# Nanobody substitutions against a Vibrionaceae acetyltransferase

Target, an acetyltransferase from Vibrionaceae: MYMIERATIDDIEKLVEIQVSAFENDRKQCGSGPPGFDSHEYQTQCLERYSYFVIKSSSNVVGGFYYSLSEENLSLIRLFVDPNFQRQGLGGNALNFLINQVRTGMYIELETPTFSVEVQRFYEKSGFQKVQRIQYPSGSSYLYRKLC

Starting nanobody, numbered sequentially like the target: EVQLVESGGGLVQPGGSLRLSCAASGVTSSINIMGWFRQAPGKGREFVATHSSYGTSSRTNYADSVKGRFTISRDNAGNSVYLQMNSLRAEDTAVYYCLFREYIERSPIGYYDYWGQGTQVTVSS

Here is the predicted structure of the unmutated complex.
């Protein structure tokens, strides 16, 4: 049904296209999506800066995610799926991949905007717990964690 | 630290045009968003248009209510943003606020937002 592979420079155009579609609601709420979601240069830098993977369906890139890994936790920076492929379990499969990247006793953590209710439900159903609210000048987010 | 000065508001008849300007000072980041939000009496502040700068590339966004009538642009130095407003309607009456937004890389909502003091646009016959 799907494959998860390390992203390459050849994937960047498609990854940007998917993010522009996937973060349409964030754009409407905040006047923009998350950092660099629509920038080829920014996403190219993410390949070097983070562990960046594509989600494929039948050889087509339909989503992606990237994270950083420390000795104490995995920080999921972004997870996105083409709107036409959402609600098919692809996000859950990405989270299972991430669980296999950490040792027992480590946390997987992420932030999501307080206005992104459907995203919050997804992570809560996936076993993440809301641990604090973080206030920024532009709005607020929830920090979520899952103990693995 | 970032300061914004808006200008160009005023009174105009329906169908008329205005051009808003916003000059930023204290800018230290080349990866940022400038744009316009507006607030009508008794309502919340709503998105109008943004110009996102990503070094050598950029992208514009418009609220559906203004698409085709308003055009956002930015000078070569990236420190001033403009809103050309054409075919103005009574419902465009609002205080227009300039936004400067800098990303917090890790957070999907984490921005440092700086707002101008606002400039009044009134569309009335």

All structures and binding outcomes here are computer predictions, not measurements.

## Trial 1: S57D

Per the model, S57D improves binding over the starting design. In CDR2, S57 only grazes target E41. Aspartate hydrogen-bonds to target S39 and the H40 backbone, and its own backbone bonds to E41. These gains appear to outweigh the loss of binder R59's salt bridge to target D38. The variant becomes the current lead.

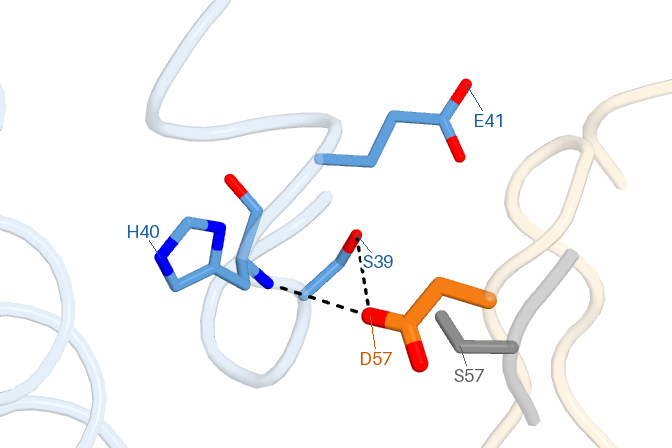
S57D beside target S39, H40 and E41, with the old side chain gray, the new one orange and target residues blue. Throughout, dashed lines are the polar contacts of just the one model drawn; a bond that most other predictions lack is treated as absent in the text.

## Trial 2: Y112R

Compared with the current lead, Y112R is predicted to bind worse. The CDR3 tyrosine rests against target P137, whereas the arginine variant has no reliable pose. A flexible, charged chain may be a poor replacement for a ring against proline. Y112 stays.

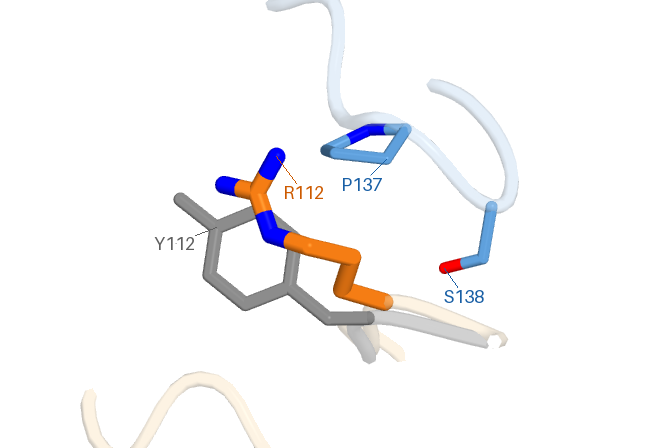
Y112R overlaid on the earlier pose, with target P137 and S138.

## Trial 3: R101L

With R101L, computed binding strength shrinks. R101 in CDR3 hydrogen-bonds to the backbone of target C30, which leucine's shorter, nonpolar side chain cannot do. That loss is a plausible cause, though the variant cannot be placed with confidence. Arginine is kept.

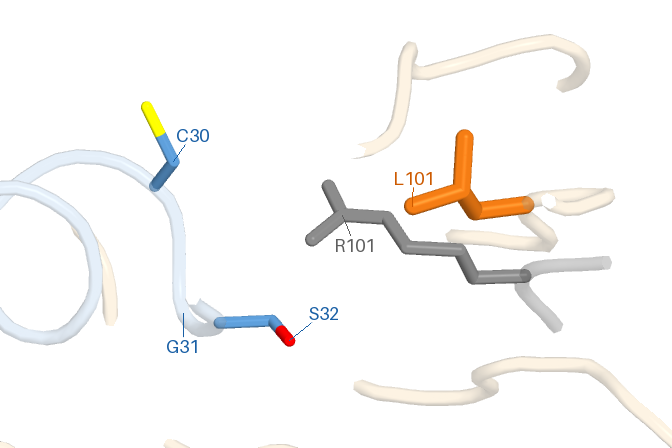
R101L near target C30, G31 and S32.

## Trial 4: G110S

Modelled binding is severely impaired by G110S. This CDR3 glycine just brushes target Y136 and S138, and serine yields no trustworthy pose. Such faint contacts do not explain the drop, but the loop may need glycine's small size or backbone freedom. G110 remains.

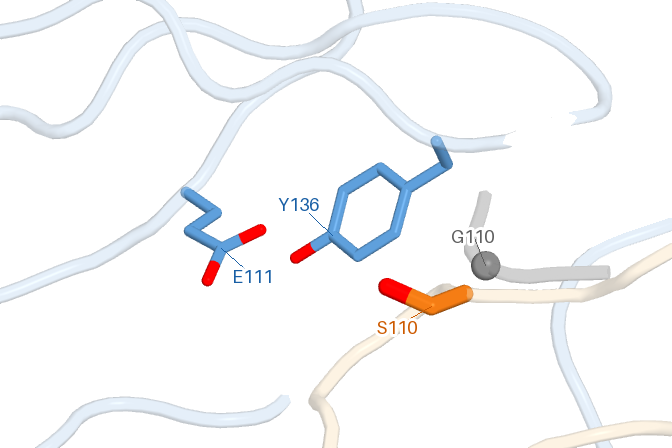
G110S superimposed on the earlier pose, with target E111 and Y136.

## Trial 5: Y111F

Predicted affinity for Y111F stays about the same. In CDR3, Y111 hydrogen-bonds to the backbone of target G33 and, through its own backbone, to S138. Phenylalanine keeps the latter bond and packs against S32 and G33, suggesting that the hydroxyl is dispensable. The current lead retains tyrosine.

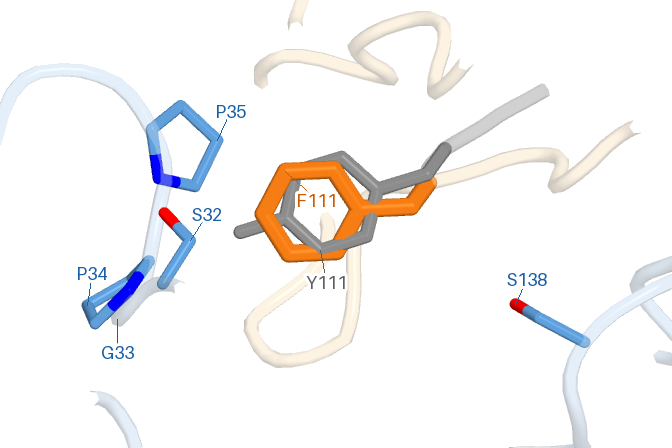
Y111F with target S32 to P35 and S138.

## Trial 6: Y111R

In the model, Y111R sends binding sharply downward. No dependable pose emerges to show what becomes of tyrosine's bonds to target G33 and S138. Since phenylalanine is tolerated, the position probably needs a ring more than a hydrogen-bond donor. Arginine is dropped.

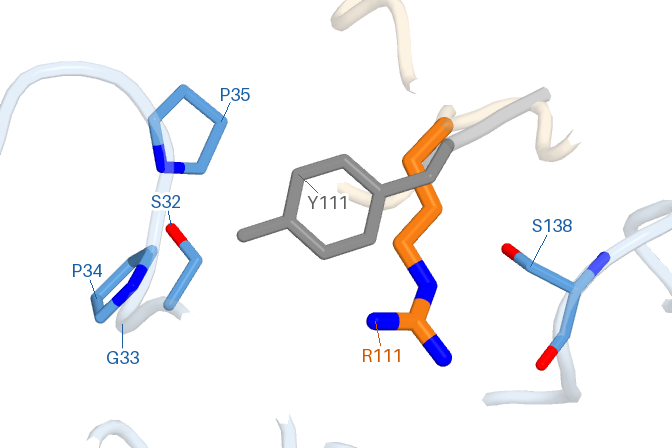
Y111R laid onto the earlier pose, with target S32 to P35 and S138.

## Trial 7: T56Y

Set against the current lead, T56Y has roughly equivalent predicted binding. T56 in CDR2 hydrogen-bonds to target E41 through both side chain and backbone, while tyrosine simply leans on that residue. Packing may offset the lost bonds, and threonine stays.

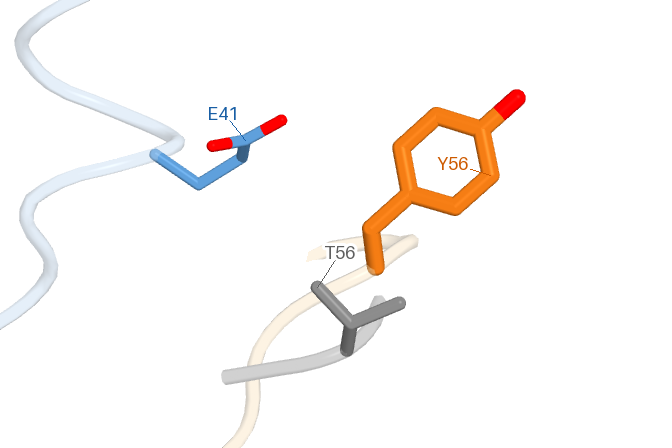
T56Y next to target E41.

## Trial 8: D57N

For D57N, the expected strength of binding falls. Asparagine contacts and hydrogen-bonds to target E41 but lacks aspartate's bonds to S39 and the H40 backbone. With serine also weaker, a carboxylate seems best placed to accept those bonds, despite the acidic E41 nearby. D57 is retained.

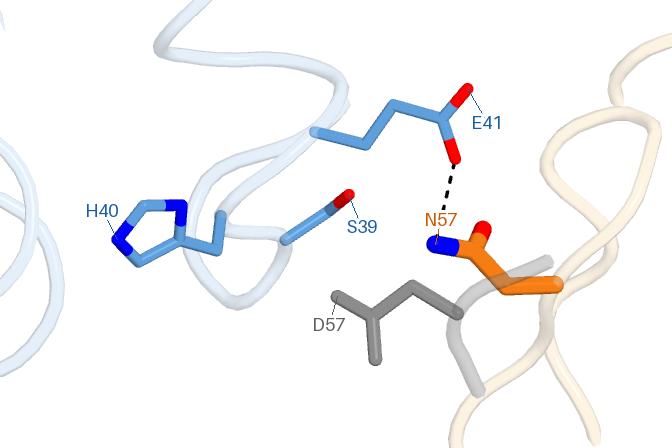
D57N alongside target S39, H40 and E41.

## Trial 9: Y112F

Binding under Y112F is predicted to improve. Tyrosine packs against target P137, but in a shifted pose phenylalanine meets F115, Y136 and S138 to S140. Shedding the hydroxyl may let the ring settle against this partly aromatic patch.

The shift could also contribute: binder framework residue N61 gains hydrogen bonds to target R27 and G31, although binder S107 and I109 lose some packing. This variant becomes the current lead.

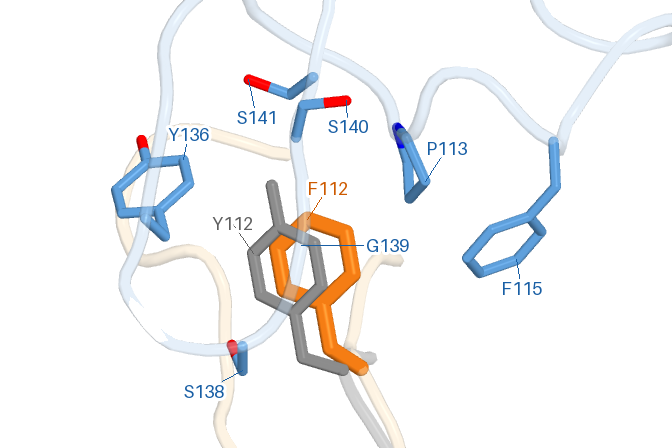
Y112F with target P113, F115, Y136 and S138 to S141, the old binder overlaid on the new pose.

## Trial 10: P108Y

Predicted affinity goes down with P108Y. The CDR3 proline lightly touches several target residues, including L76 to L79. Tyrosine packs against I77, while binder N61 loses its bond to target G31. Proline's compact, rigid ring may shape the loop better, and it is kept.

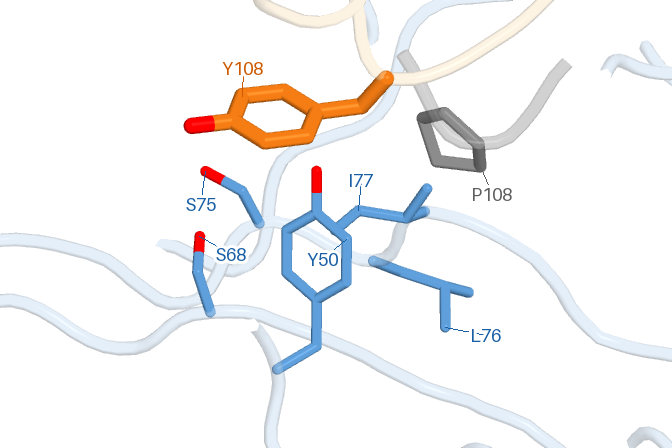
P108Y with target Y50, S68 and S75 to I77, the old binder placed on the new pose.

## Trial 11: S107K

According to the model, binding drops steeply after S107K. S107 in CDR3 sits against target E111 and hydrogen-bonds to its backbone. Lysine keeps the contact but loses the bond, and forms no salt bridge despite the opposite charges. A short polar side chain seems to fit better, so serine stays.

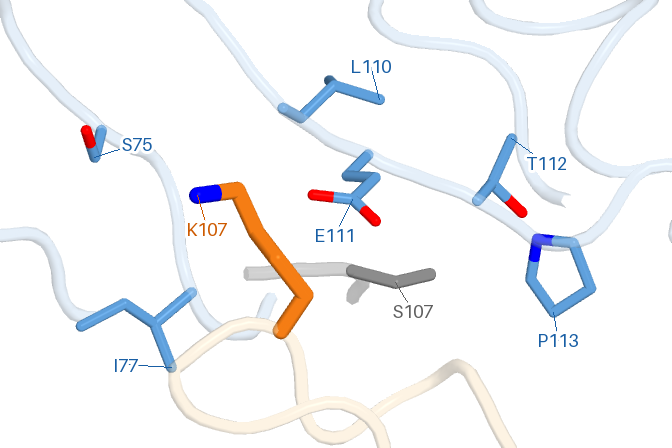
S107K among target S75, I77 and L110 to P113.

## Trial 12: Y54W

Y54W is predicted to bind better than the current lead. Both rings at this CDR2 position contact target P35, G36 and Y42 and hydrogen-bond to D38. Tryptophan gives up S39 but adds P34 and F37, so its broader face probably covers this proline-rich loop more fully. Binder E1 also reaches target P137. The variant takes over as the current lead.

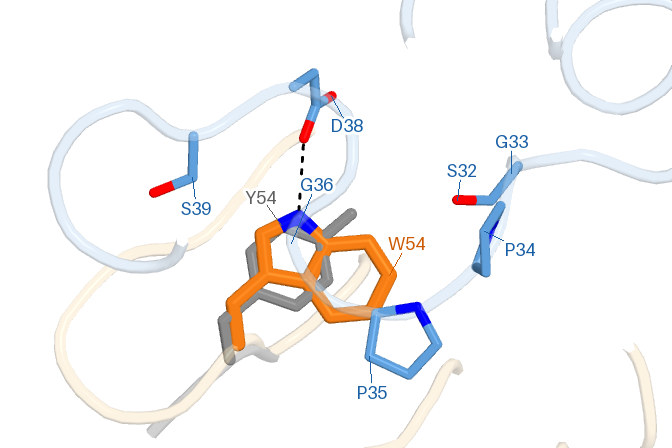
Y54W beside target S32 to G36, D38 and S39.

## Trial 13: P108T

With P108T, modelled binding weakens. Proline now rests on target L76. Threonine instead contacts P35 and I77, hydrogen-bonds to R78 and pairs its backbone with that of I77. The added contacts do not explain the decline, but tyrosine's similar result suggests that proline's rigidity matters. P108 remains.

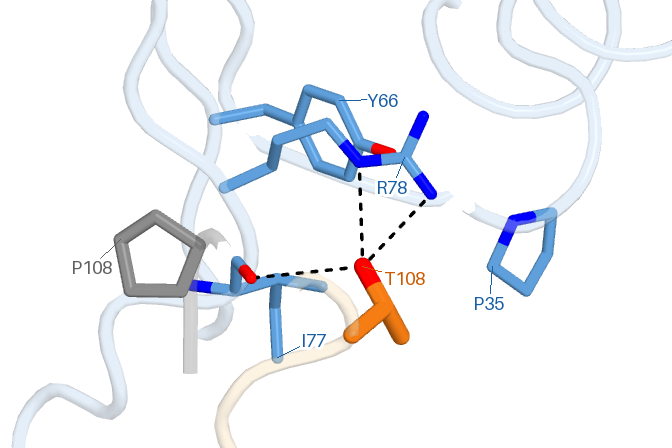
P108T with target P35, Y66, I77 and R78, the old binder superimposed on the new pose.

## Trial 14: E102S

Computed binding is essentially preserved under E102S. The CDR3 glutamate only skims target Y136 and S138, and serine makes no consistent contact. The side chain apparently contributes little, and the current lead keeps E102.

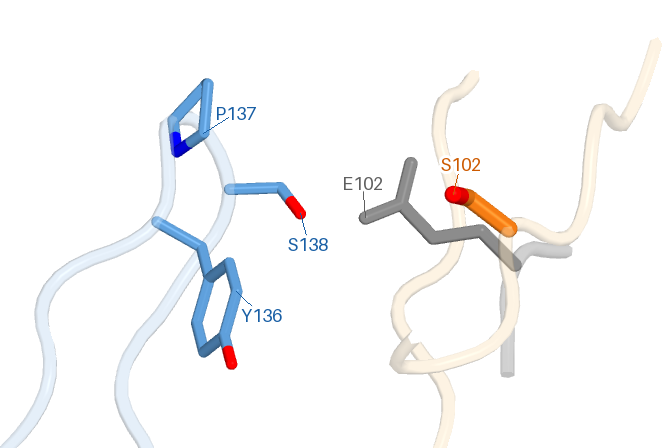
E102S near target Y136, P137 and S138.

## Trial 15: I104A

Predicted affinity for I104A declines. I104 in CDR3 packs against target E111 and P113, whereas alanine has no lasting contact. Binder R106 also loses its packing and salt bridge with target E111, despite a few gains elsewhere. Isoleucine's bulk may both fill space and steady the loop, and it stays.

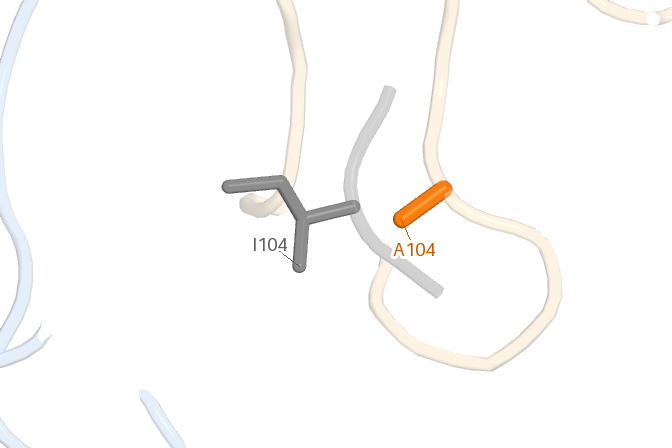
I104A with the old binder laid onto the new pose and no target residue close enough to draw.

## Trial 16: Y103G

Per the model, Y103G moves binding far downward. The CDR3 tyrosine lies against target P34 and P35 and hydrogen-bonds to the G33 backbone. Glycine scarcely reaches P35, and the pose shifts. Losing both ring and bond probably removes an anchor, and extra flexibility may add to the cost. Y103 is kept.

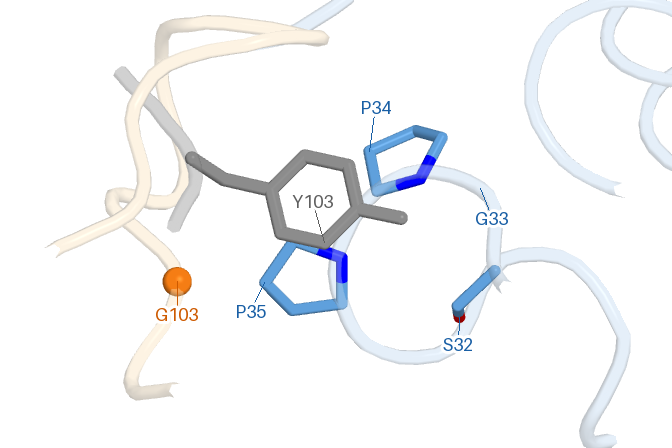
Y103G with target S32, G33, P34 and P35.

## Final design: Y54W+S57D+Y112F

The best design overall is predicted to bind far better than the start, with moderate confidence in its interface.

Final sequence: EVQLVESGGGLVQPGGSLRLSCAASGVTSSINIMGWFRQAPGKGREFVATHSSWGTDSRTNYADSVKGRFTISRDNAGNSVYLQMNSLRAEDTAVYYCLFREYIERSPIGYFDYWGQGTQVTVSS

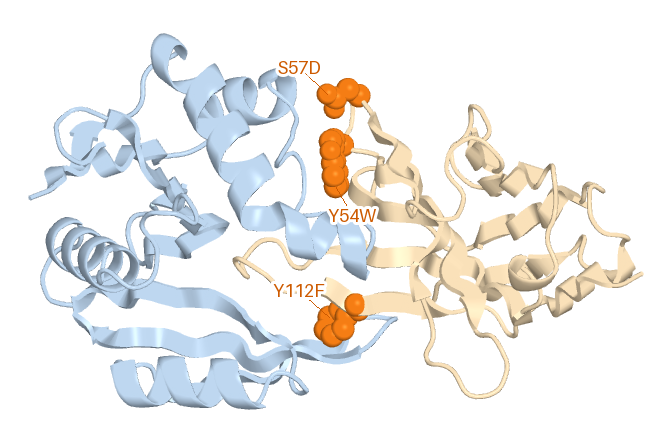
The final complex, with the target pale blue, the binder pale orange and side chains that differ from the start as orange spheres.

## What the target wants

The predictions favor large aromatics along the target's G33 to F37 loop: tryptophan at binder position 54 and tyrosine at 103, each combining packing with a hydrogen bond. On either side, they favor aspartate at binder 57 for target S39, and arginine at binder 101 for the C30 backbone. Binder T50, R59 and N61 add polar contacts but are untested.

The target patch around F115 and Y136 favors phenylalanine at binder 112. Near target E111, the model prefers a bulky hydrophobe at binder 104 and a small hydrogen-bonding residue at 107, beside R106's salt bridges to target E109 and E111. Binder P108 and G110 are best kept, probably for loop shape, as is a ring at 111. Binder positions 56 and 102 each tolerate the one alternative tried.

The predictions argue against long, positively charged side chains at binder 107, 111 and 112, against trimming 103 or 104, and against trading the proline at 108 for extra contacts.